# Mutating an antibody Fv against a Blastocystis ubiquitin-like domain

The binder covered a mixed surface on a ubiquitin-like domain-containing protein from Blastocystis. Strands bearing methionine and aromatic side chains lay beside a loop containing glycine and aspartate, with a tyrosine-bearing helix to one side and a lysine-rich tail to the other.

Target sequence: MHITAKYFDNVYEFDVEPSDWLLSLKKKISAVTHLATDEVQIMIGDKILHLEKKLSYYGIEEGTELYVFKKKTV

Starting Fv: VH: EVKLQESGPSLVKPSQTLSLTCSVTGDSVTSGPWSWIRQFPGNRLEYMGFVNSEGETAYNPSLKSRISITRDTSKNQYYLDLNSVTTEDTAVYYCANLVKSYWGQGTTVTVSS VL: DIELTQSPATLSVTPGNSVSISCRASQSHPHSNDPIIIFWYQQKSHESPRLLIKYNSILQSGIPSRFSGSGSGTDFTLSINSVETEDLAVYFCQQSLYDSVTFGGGTKLEIK

Structure prediction before any mutation:
């Protein structure tokens, strides 16, 4: 299924499956945004996505738009 | 078009269980988190909890001993049960999907002897 | 838990003037590096809330451009430039942390 993630003014497209782990998607986003993986926050609607969940847990489907934010540095 | 409609009693006596139904049309009750939110007199909104696409639930800790959210996929409905109500549970009750920004019309429930 | 404090609780404004509504989080997310992200809602009398602004500053489709959102950290603002009589409503901010959702106490905008 095709989804998008927005980081600032940039929109990135991904091919994913509902059974994929969010950690896998987080790594793909890390690669294209050049954020460290532990700096990546992914949101769908008001929900912050946990890496220990599958995409299906949050109802991610064809055409879902995700939003990416940088976590605060420790 | 997606529509959420709350239904249930408008008057409940103290110590009883408040039971509400949300009927979902235009989307599947299995497609994401479906929530209950209530609004007290004076406008304060309180998030109560959700049931997700896999049937898992999460509840506001302040309600955890009294609340149950369930669903019936064949009727495309989900439900709120709130046990042992008091007058402090008097509110407008909304069903909602905050991920997709869907809100029902709200149903007023008064808890009174 | 994160508390959201809105101020003022009530605003009275003449049409054409601009207003700002404040939403302040009591703290950053405890035990997490996730930034606080605010959603703004408008609720007119006898209606359910309507989403105006998502992700601090992104205007929802169909919402007039006189509405805008700003802020970061623990301090966030909804601005209404040139208020119109149809803007009479209660305004709420909202944030979420995992399965926890918190709303601000609301700001009532009155027109005069």
């Amino acid at each position: 299924m095709h989804i998008t993630a927005k980081y600032f003014d940039n929109v990135y497209e991904f091919d994913v499956e509902p059974s994929d782990w969010l950690l896998s998607l987080k790594k793909k986003i890390s690669a294209v945004t050049h954020l460290a993986t532990d700096e990546v926050q992914i949101m769908i609607g008001d929900k912050i996505l946990h890496l220990e969940k599958k995409l299906s847990y949050y109802g991610i489907e064809e055409g879902t738009e995700l939003y990416v934010f940088k976590k605060k540095t420790v | 078009e997606v529509k959420l409609q709350e239904s249930g009693p408008s008057l409940v006596k103290p110590s009883q269980t408040l039971s509400l139904t949300c009927s979902v049309t235009g989307d599947s009750v299995t497609s994401g988190p479906w929530s209950w939110i209530r609004q007290f007199p004076g406008n304060r909104l309180e998030y109560m909890g959700f049931v997700n696409s896999e049937g898992e639930t999460a509840y506001n800790p302040s309600l955890k001993s009294r609340i149950s959210i369930t669903r019936d996929t064949s009727k495309n409905q989900y439900y709120l049960d709130l046990n042992s109500v008091t007058t402090e549970d008097t509110a407008v009750y909304y069903c909602a999907n905050l991920v997709k920004s869907y809100w029902g019309q709200g149903t007023t429930v008064t808890v009174s002897s | 838990d994160i508390e959201l404090t809105q101020s003022p609780a009530t605003l009275s404004v003449t049409p054409g003037n601009s207003v700002s509504i404040s939403c302040r989080a009591s703290q950053s997310h405890p035990h997490s590096n996730d930034p606080i992200i605010i959603f703004w809602y408008q609720q007119k009398s006898h209606e359910s809330p309507r989403l105006l602004i998502k992700y601090n500053s992104i205007l929802q489709s169909g919402i007039p451009s006189r509405f805008s959102g700003s802020g970061s950290g623990t301090d966030f603002t909804l601005s209404i430039n040139s208020v119109e009589t149809e803007d009479l409503a209660v305004y709420f901010c909202q944030q979420s942390l995992y399965d926890s959702v918190t709303f601000g106490g609301g700001t009532k905008l009155e027109i005069k």

Binder residues carry the prefix H: (heavy chain) or L: (light chain), and target residues have none. Numbering is sequential along each chain and follows no antibody scheme. All structures and changes in binding were predicted by a computational model that assessed the interfaces, and none was measured.

At the start, the light chain covered Met43, Gly45, Asp46, Tyr67 and Phe69 and reached Lys71 in the tail, while the heavy chain met Ile44, Ser56, Tyr57 and Glu61. In each round a script mutated the best design so far, called the template, and the variant was compared with it.

## Round 1: L:Ser96Arg

L:Ser96Arg lowered predicted affinity. The serine, in CDR-L3, had packed against Asp46 and hydrogen-bonded to it, whereas the variant could not be placed reliably on the target. Arginine might seem a natural partner for aspartate, but its long side chain probably lacked room here. The starting design remained the template.

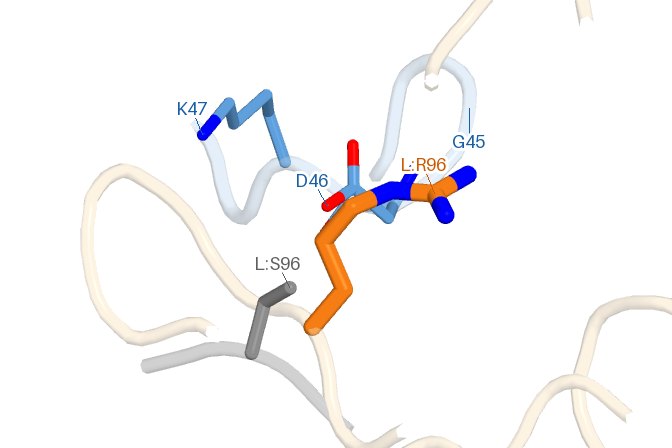
L:Ser96Arg overlaid on the template's pose near Gly45, Asp46 and Lys47, with the old side chain gray, the new one orange and target residues blue. Throughout, dashed lines are the polar contacts of just the one model drawn; the text counts only contacts that most of the models share.

## Round 2: H:Gly32Phe + H:Pro33Leu + L:Asp34Glu

With H:Gly32Phe + H:Pro33Leu + L:Asp34Glu, predicted affinity rose sharply. In CDR-H1, the glycine had only grazed Gly59 and the proline Tyr58. H:Phe32 now lay against Ile44, Gly59, Ile60, Glu61 and Thr64, H:Leu33 rested on Lys47 and Tyr58, and neighbouring H:Ser31 gained a hydrogen bond to Glu61. In CDR-L1, L:Glu34 preserved the salt bridge to Lys71.

Burial of underused surface by larger hydrophobic side chains was a plausible explanation, although no mutation was tested alone. All three entered the template.

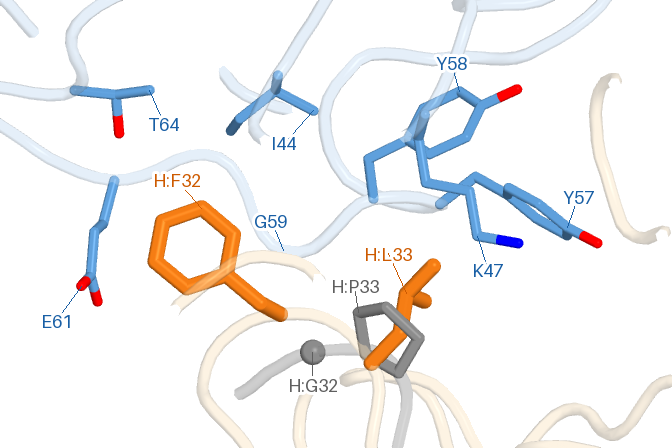
H:Gly32Phe and H:Pro33Leu beside Ile44, Lys47, Tyr57, Tyr58, Gly59, Glu61 and Thr64.

## Round 3: L:Tyr55Ser

Predicted affinity fell steeply after L:Tyr55Ser. This CDR-L2 tyrosine had covered Met43, Gly45, Tyr67 and Phe69 and hydrogen-bonded to the Gly45 backbone. With serine, no dependable binding arrangement emerged. Serine retains a hydroxyl but has neither the reach nor the flat ring, both of which this largely nonpolar patch appeared to need. The tyrosine was kept.

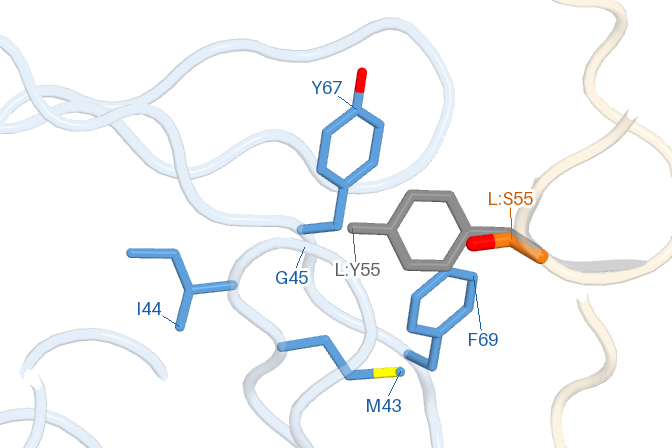
L:Tyr55Ser superimposed on the template's pose, with Met43, Ile44, Gly45, Tyr67 and Phe69.

## Round 4: L:Ile37Ser + L:Ser96Asn

The pair L:Ile37Ser + L:Ser96Asn caused a large fall in predicted affinity. In the template, L:Ile37 of CDR-L1 touched Met43 and L:Ser96 bonded to Asp46, but the variant's placement was uncertain. Loss of hydrophobic cover over the methionine, crowding beside the aspartate, or both could have been responsible. Neither mutation was retained.

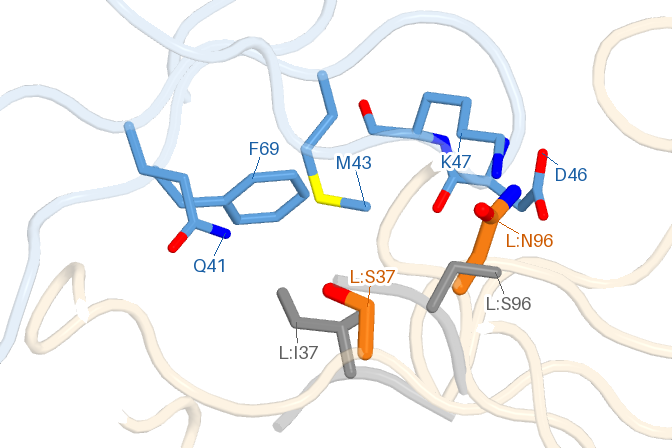
L:Ser96Asn and L:Ile37Ser overlaid on the template's pose near Gln41, Met43, Asp46, Lys47 and Phe69.

## Round 5: L:Asn33Arg

L:Asn33Arg sent predicted affinity sharply down. The CDR-L1 asparagine had hydrogen-bonded to Lys71, and the model could not settle on a complex once it was replaced. Arginine would bring positive charge towards Lys71 and Lys72, so repulsion was a reasonable, though unconfirmed, explanation. The template was unchanged.

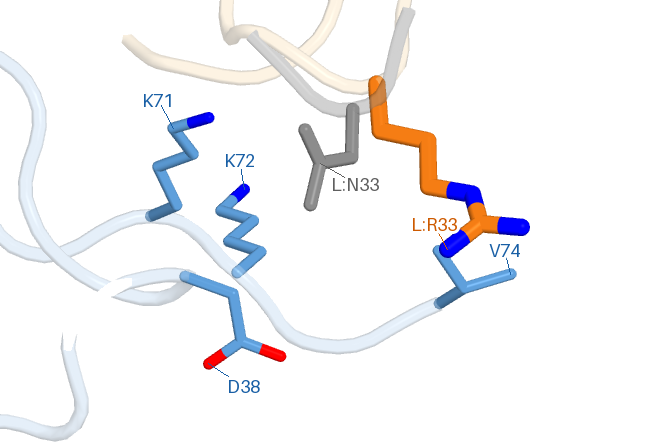
L:Asn33Arg placed on the template's pose, with Asp38, Lys71, Lys72 and Val74.

## Round 6: H:Glu54Asp + L:Glu34Tyr

Predicted affinity fell with H:Glu54Asp + L:Glu34Tyr. The shorter acid in CDR-H2 lost the hydrogen bond to Ser56 and scarcely reached that residue. L:Tyr34 lay against Gln41, Ile48 and Lys71 but, being neutral, could not maintain the salt bridge. Elsewhere, L:Phe39 lost Met43 and L:Asp99 lost its bond to Tyr57. The added aromatic packing apparently did not offset these losses, and both mutations were dropped.

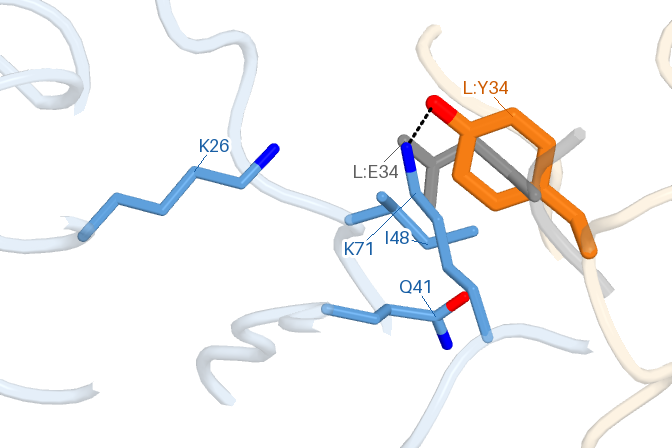
L:Glu34Tyr beside Lys26, Gln41, Ile48 and Lys71.

## Round 7: H:Lys100Trp + L:Glu34Arg

Combining H:Lys100Trp + L:Glu34Arg reduced predicted affinity. The CDR-H3 lysine had formed a salt bridge with Glu61, whereas tryptophan found no stable contact. L:Arg34 touched Gln41, Ile48 and Lys71, but put a like charge where the other salt bridge had been. H:Phe32 also lost Gly59 and Thr64. Poorer charge complementarity probably contributed, though the mutations could not be judged separately. The template stood.

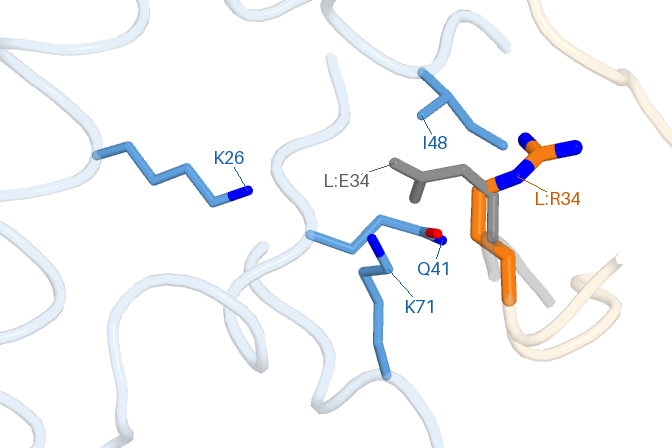
L:Glu34Arg with Lys26, Gln41, Ile48 and Lys71.

## Round 8: L:Phe39Ile + L:Tyr98Arg

A steep drop in predicted affinity followed L:Phe39Ile + L:Tyr98Arg. The CDR-L1 phenylalanine had spanned Met43, Gly45 and Asp46, of which isoleucine reached only Asp46. The CDR-L3 tyrosine had covered Ile48, Leu49 and His50, of which arginine kept only His50. The L:Glu34 salt bridge disappeared too. Broad rings seemed better suited to covering these hydrophobic side chains, and both were kept.

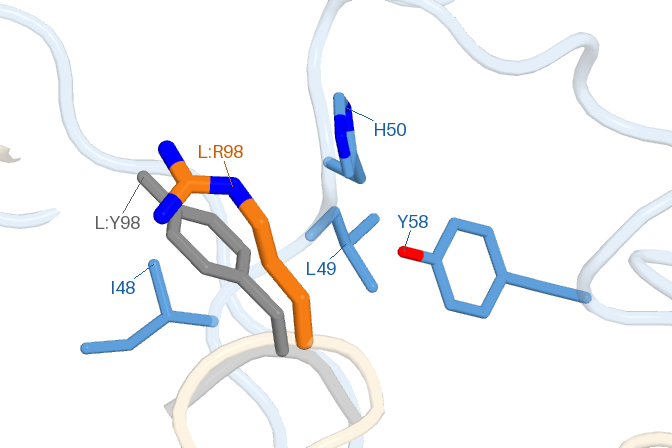
L:Tyr98Arg near Ile48, Leu49, His50 and Tyr58.

## Round 9: H:Phe32Tyr + L:Phe39Val

For H:Phe32Tyr + L:Phe39Val, predicted affinity declined. H:Tyr32 preserved most of the phenylalanine's packing and added a hydrogen bond to Thr64 and a backbone bond to Gly59. L:Val39, however, lost Met43 and Gly45 and merely brushed Asp46, while H:Lys100 lost its salt bridge. The contacts pointed to the smaller side chain at L:39 as the likelier cause, without proving it. Neither mutation was carried forward.

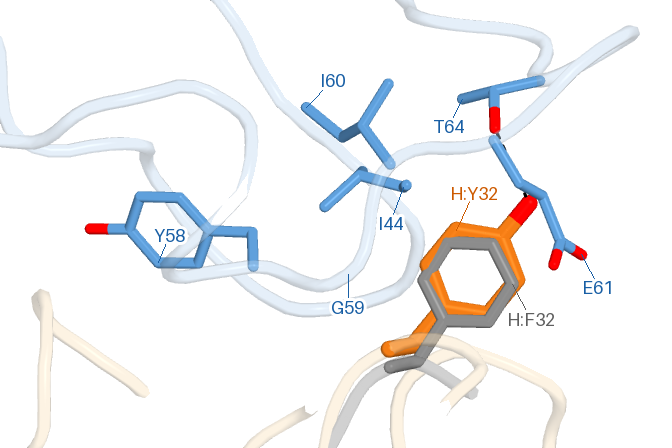
H:Phe32Tyr beside Ile44, Tyr58, Gly59, Ile60, Glu61 and Thr64.

## Round 10: H:Phe50His + L:Phe39Tyr + L:Tyr55Arg

Predicted affinity dropped heavily with H:Phe50His + L:Phe39Tyr + L:Tyr55Arg. H:Phe50 of CDR-H2 had rested on Tyr57, and the light-chain rings had shared Met43 and Gly45. No trustworthy complex was obtained for the variant. Losing L:Tyr55 might have sufficed, as in round 3, so little could be inferred about the other mutations. All were discarded.

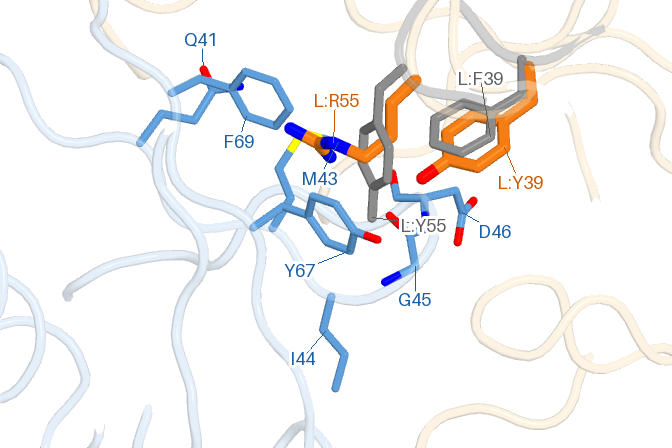
L:Tyr55Arg and L:Phe39Tyr superimposed on the template's pose, with Gln41, Met43, Ile44, Gly45, Asp46, Tyr67 and Phe69.

## Round 11: L:Pro35Val

L:Pro35Val raised predicted affinity. The CDR-L1 proline had packed against Gln41 and Lys71. Valine kept the Lys71 contact and hydrogen-bonded to Gln41 through its backbone, plausibly because it has the amide hydrogen that proline lacks. H:Leu98 also gained contact with Asp46, and L:Ile58 with Tyr67. The rise came despite loss of the L:Glu34 salt bridge, which was therefore not indispensable. The variant became the template.

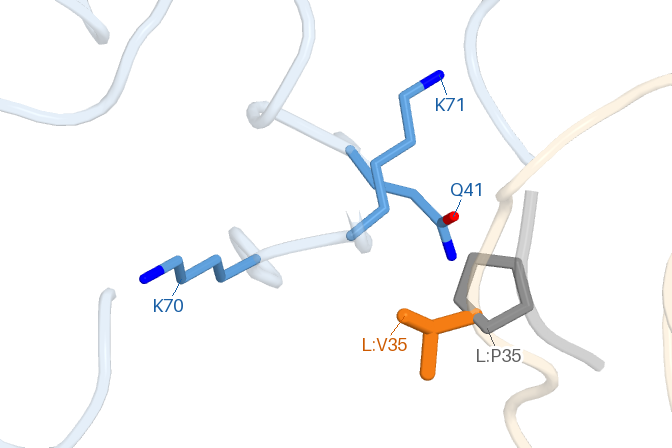
L:Pro35Val near Gln41, Lys70 and Lys71.

## Round 12: L:Glu34Asp + L:Val101Ser

Predicted affinity rose with L:Glu34Asp + L:Val101Ser. The glutamate had been packing against Gln41 and Ile48, and aspartate exchanged those contacts for a salt bridge to Lys71. In CDR-L3, the valine had made only glancing contact with Asp46 and Lys47, whereas serine hydrogen-bonded to Asp46. L:Tyr98 also regained Ile48 and Leu49. Each new side chain gave a charged target residue a suitable partner, so either could have helped. Both joined the template.

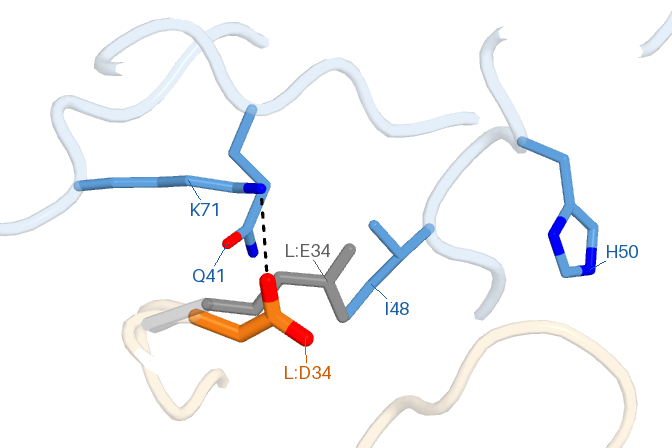
L:Glu34Asp with Gln41, Ile48, His50 and Lys71.

## Round 13: H:Asn52Phe + L:Tyr55Asn + L:Asp99Gln

H:Asn52Phe + L:Tyr55Asn + L:Asp99Gln produced a large decline in predicted affinity. In the template, H:Asn52 of CDR-H2 bonded to the Tyr57 backbone, L:Asp99 of CDR-L3 bonded to His50, and L:Tyr55 covered the patch around Met43. The variant's position on the target was left unresolved. The result again fitted a need for L:Tyr55, although the other mutations may have contributed. None was adopted.

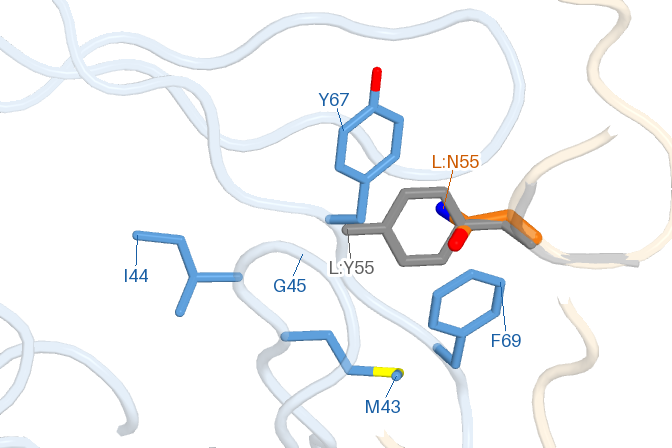
L:Tyr55Asn overlaid on the template's pose near Met43, Ile44, Gly45, Tyr67 and Phe69.

## Round 14: L:Ser96Tyr

After L:Ser96Tyr, predicted affinity fell markedly. Tyrosine packed against Met43 and Asp46 but lost the serine's hydrogen bond to the Asp46 backbone, and L:Tyr55 no longer packed on Gly45. The ring probably disturbed the close fit around this loop. Together with the arginine and asparagine variants, this suggested that the site favored a small polar residue. Serine stayed.

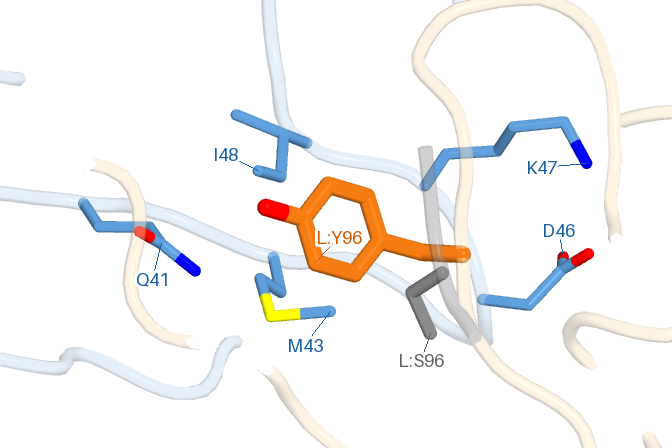
L:Ser96Tyr beside Gln41, Met43, Asp46, Lys47 and Ile48.

## Round 15: H:Phe32Gly + H:Leu33Pro + L:Asp34Tyr

H:Phe32Gly + H:Leu33Pro + L:Asp34Tyr lowered predicted affinity. Glycine gave up the packing on Ile44, Glu61 and Thr64, although proline still touched Tyr58. L:Tyr34 traded the salt bridge for packing on Gln41, Ile48 and Lys71. The hydrogen bonds from H:Ser31 to Glu61 and from L:Ser101 to Asp46 vanished, while H:Lys100 recovered its salt bridge. The result was consistent with a benefit from the larger CDR-H1 residues, but the light-chain mutation confounded the comparison. The template was retained.

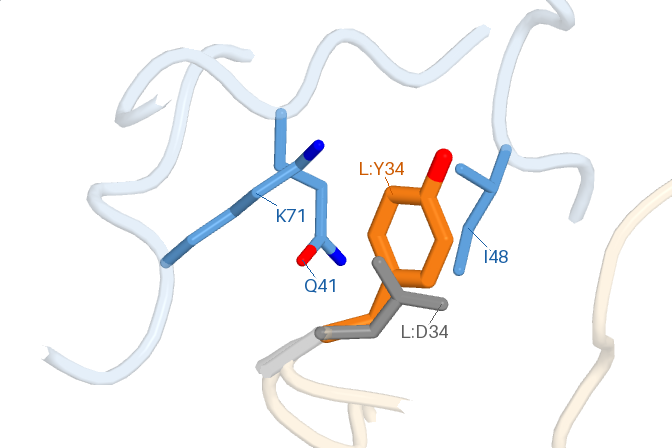
L:Asp34Tyr near Gln41, Ile48 and Lys71.

## The resulting design

The best design was that of round 12, whose interface was modelled with confidence and whose predicted affinity lay far above the starting level. It carried H:Gly32Phe + H:Pro33Leu + L:Pro35Val + L:Val101Ser, position L:34 having returned to aspartate.

Final Fv: VH: EVKLQESGPSLVKPSQTLSLTCSVTGDSVTSFLWSWIRQFPGNRLEYMGFVNSEGETAYNPSLKSRISITRDTSKNQYYLDLNSVTTEDTAVYYCANLVKSYWGQGTTVTVSS VL: DIELTQSPATLSVTPGNSVSISCRASQSHPHSNDVIIIFWYQQKSHESPRLLIKYNSILQSGIPSRFSGSGSGTDFTLSINSVETEDLAVYFCQQSLYDSSTFGGGTKLEIK

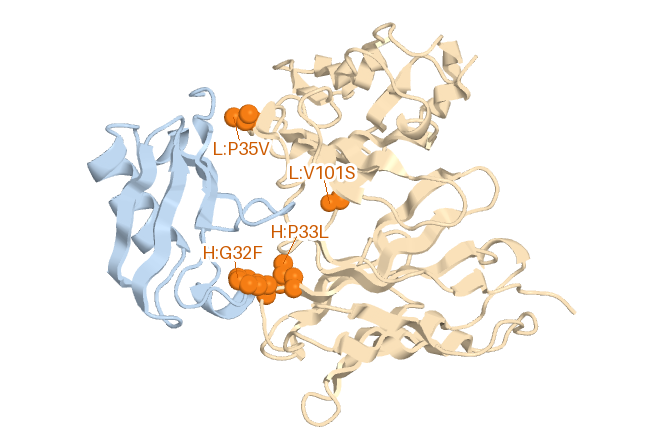
The whole final complex, with the target pale blue, the binder pale orange and side chains that differ from the start as orange spheres.

## What the target wanted from a binder

The predictions favored aromatic cover over Met43, Gly45, Tyr67 and Phe69, most clearly from L:Tyr55. Support for L:Phe39 and L:Ile37 nearby, and for L:Tyr98 over Ile48, Leu49 and His50, came only from combined mutations. The same caveat applied to the large hydrophobic residues H:Phe32, beside Ile44 and Thr64, and H:Leu33, on Tyr58.

Asp46 was best met by neutral hydrogen-bonding side chains: L:Gln94, L:Ser101 and especially the compact L:Ser96. Towards Gln41 and the lysine-rich tail, the predictions favored valine over proline at L:35 and, less firmly, an acid at L:34.

The changes to avoid were replacing L:Tyr55, enlarging L:Ser96, shrinking L:Phe39, and placing arginine at L:33 or L:34 near the target's lysines.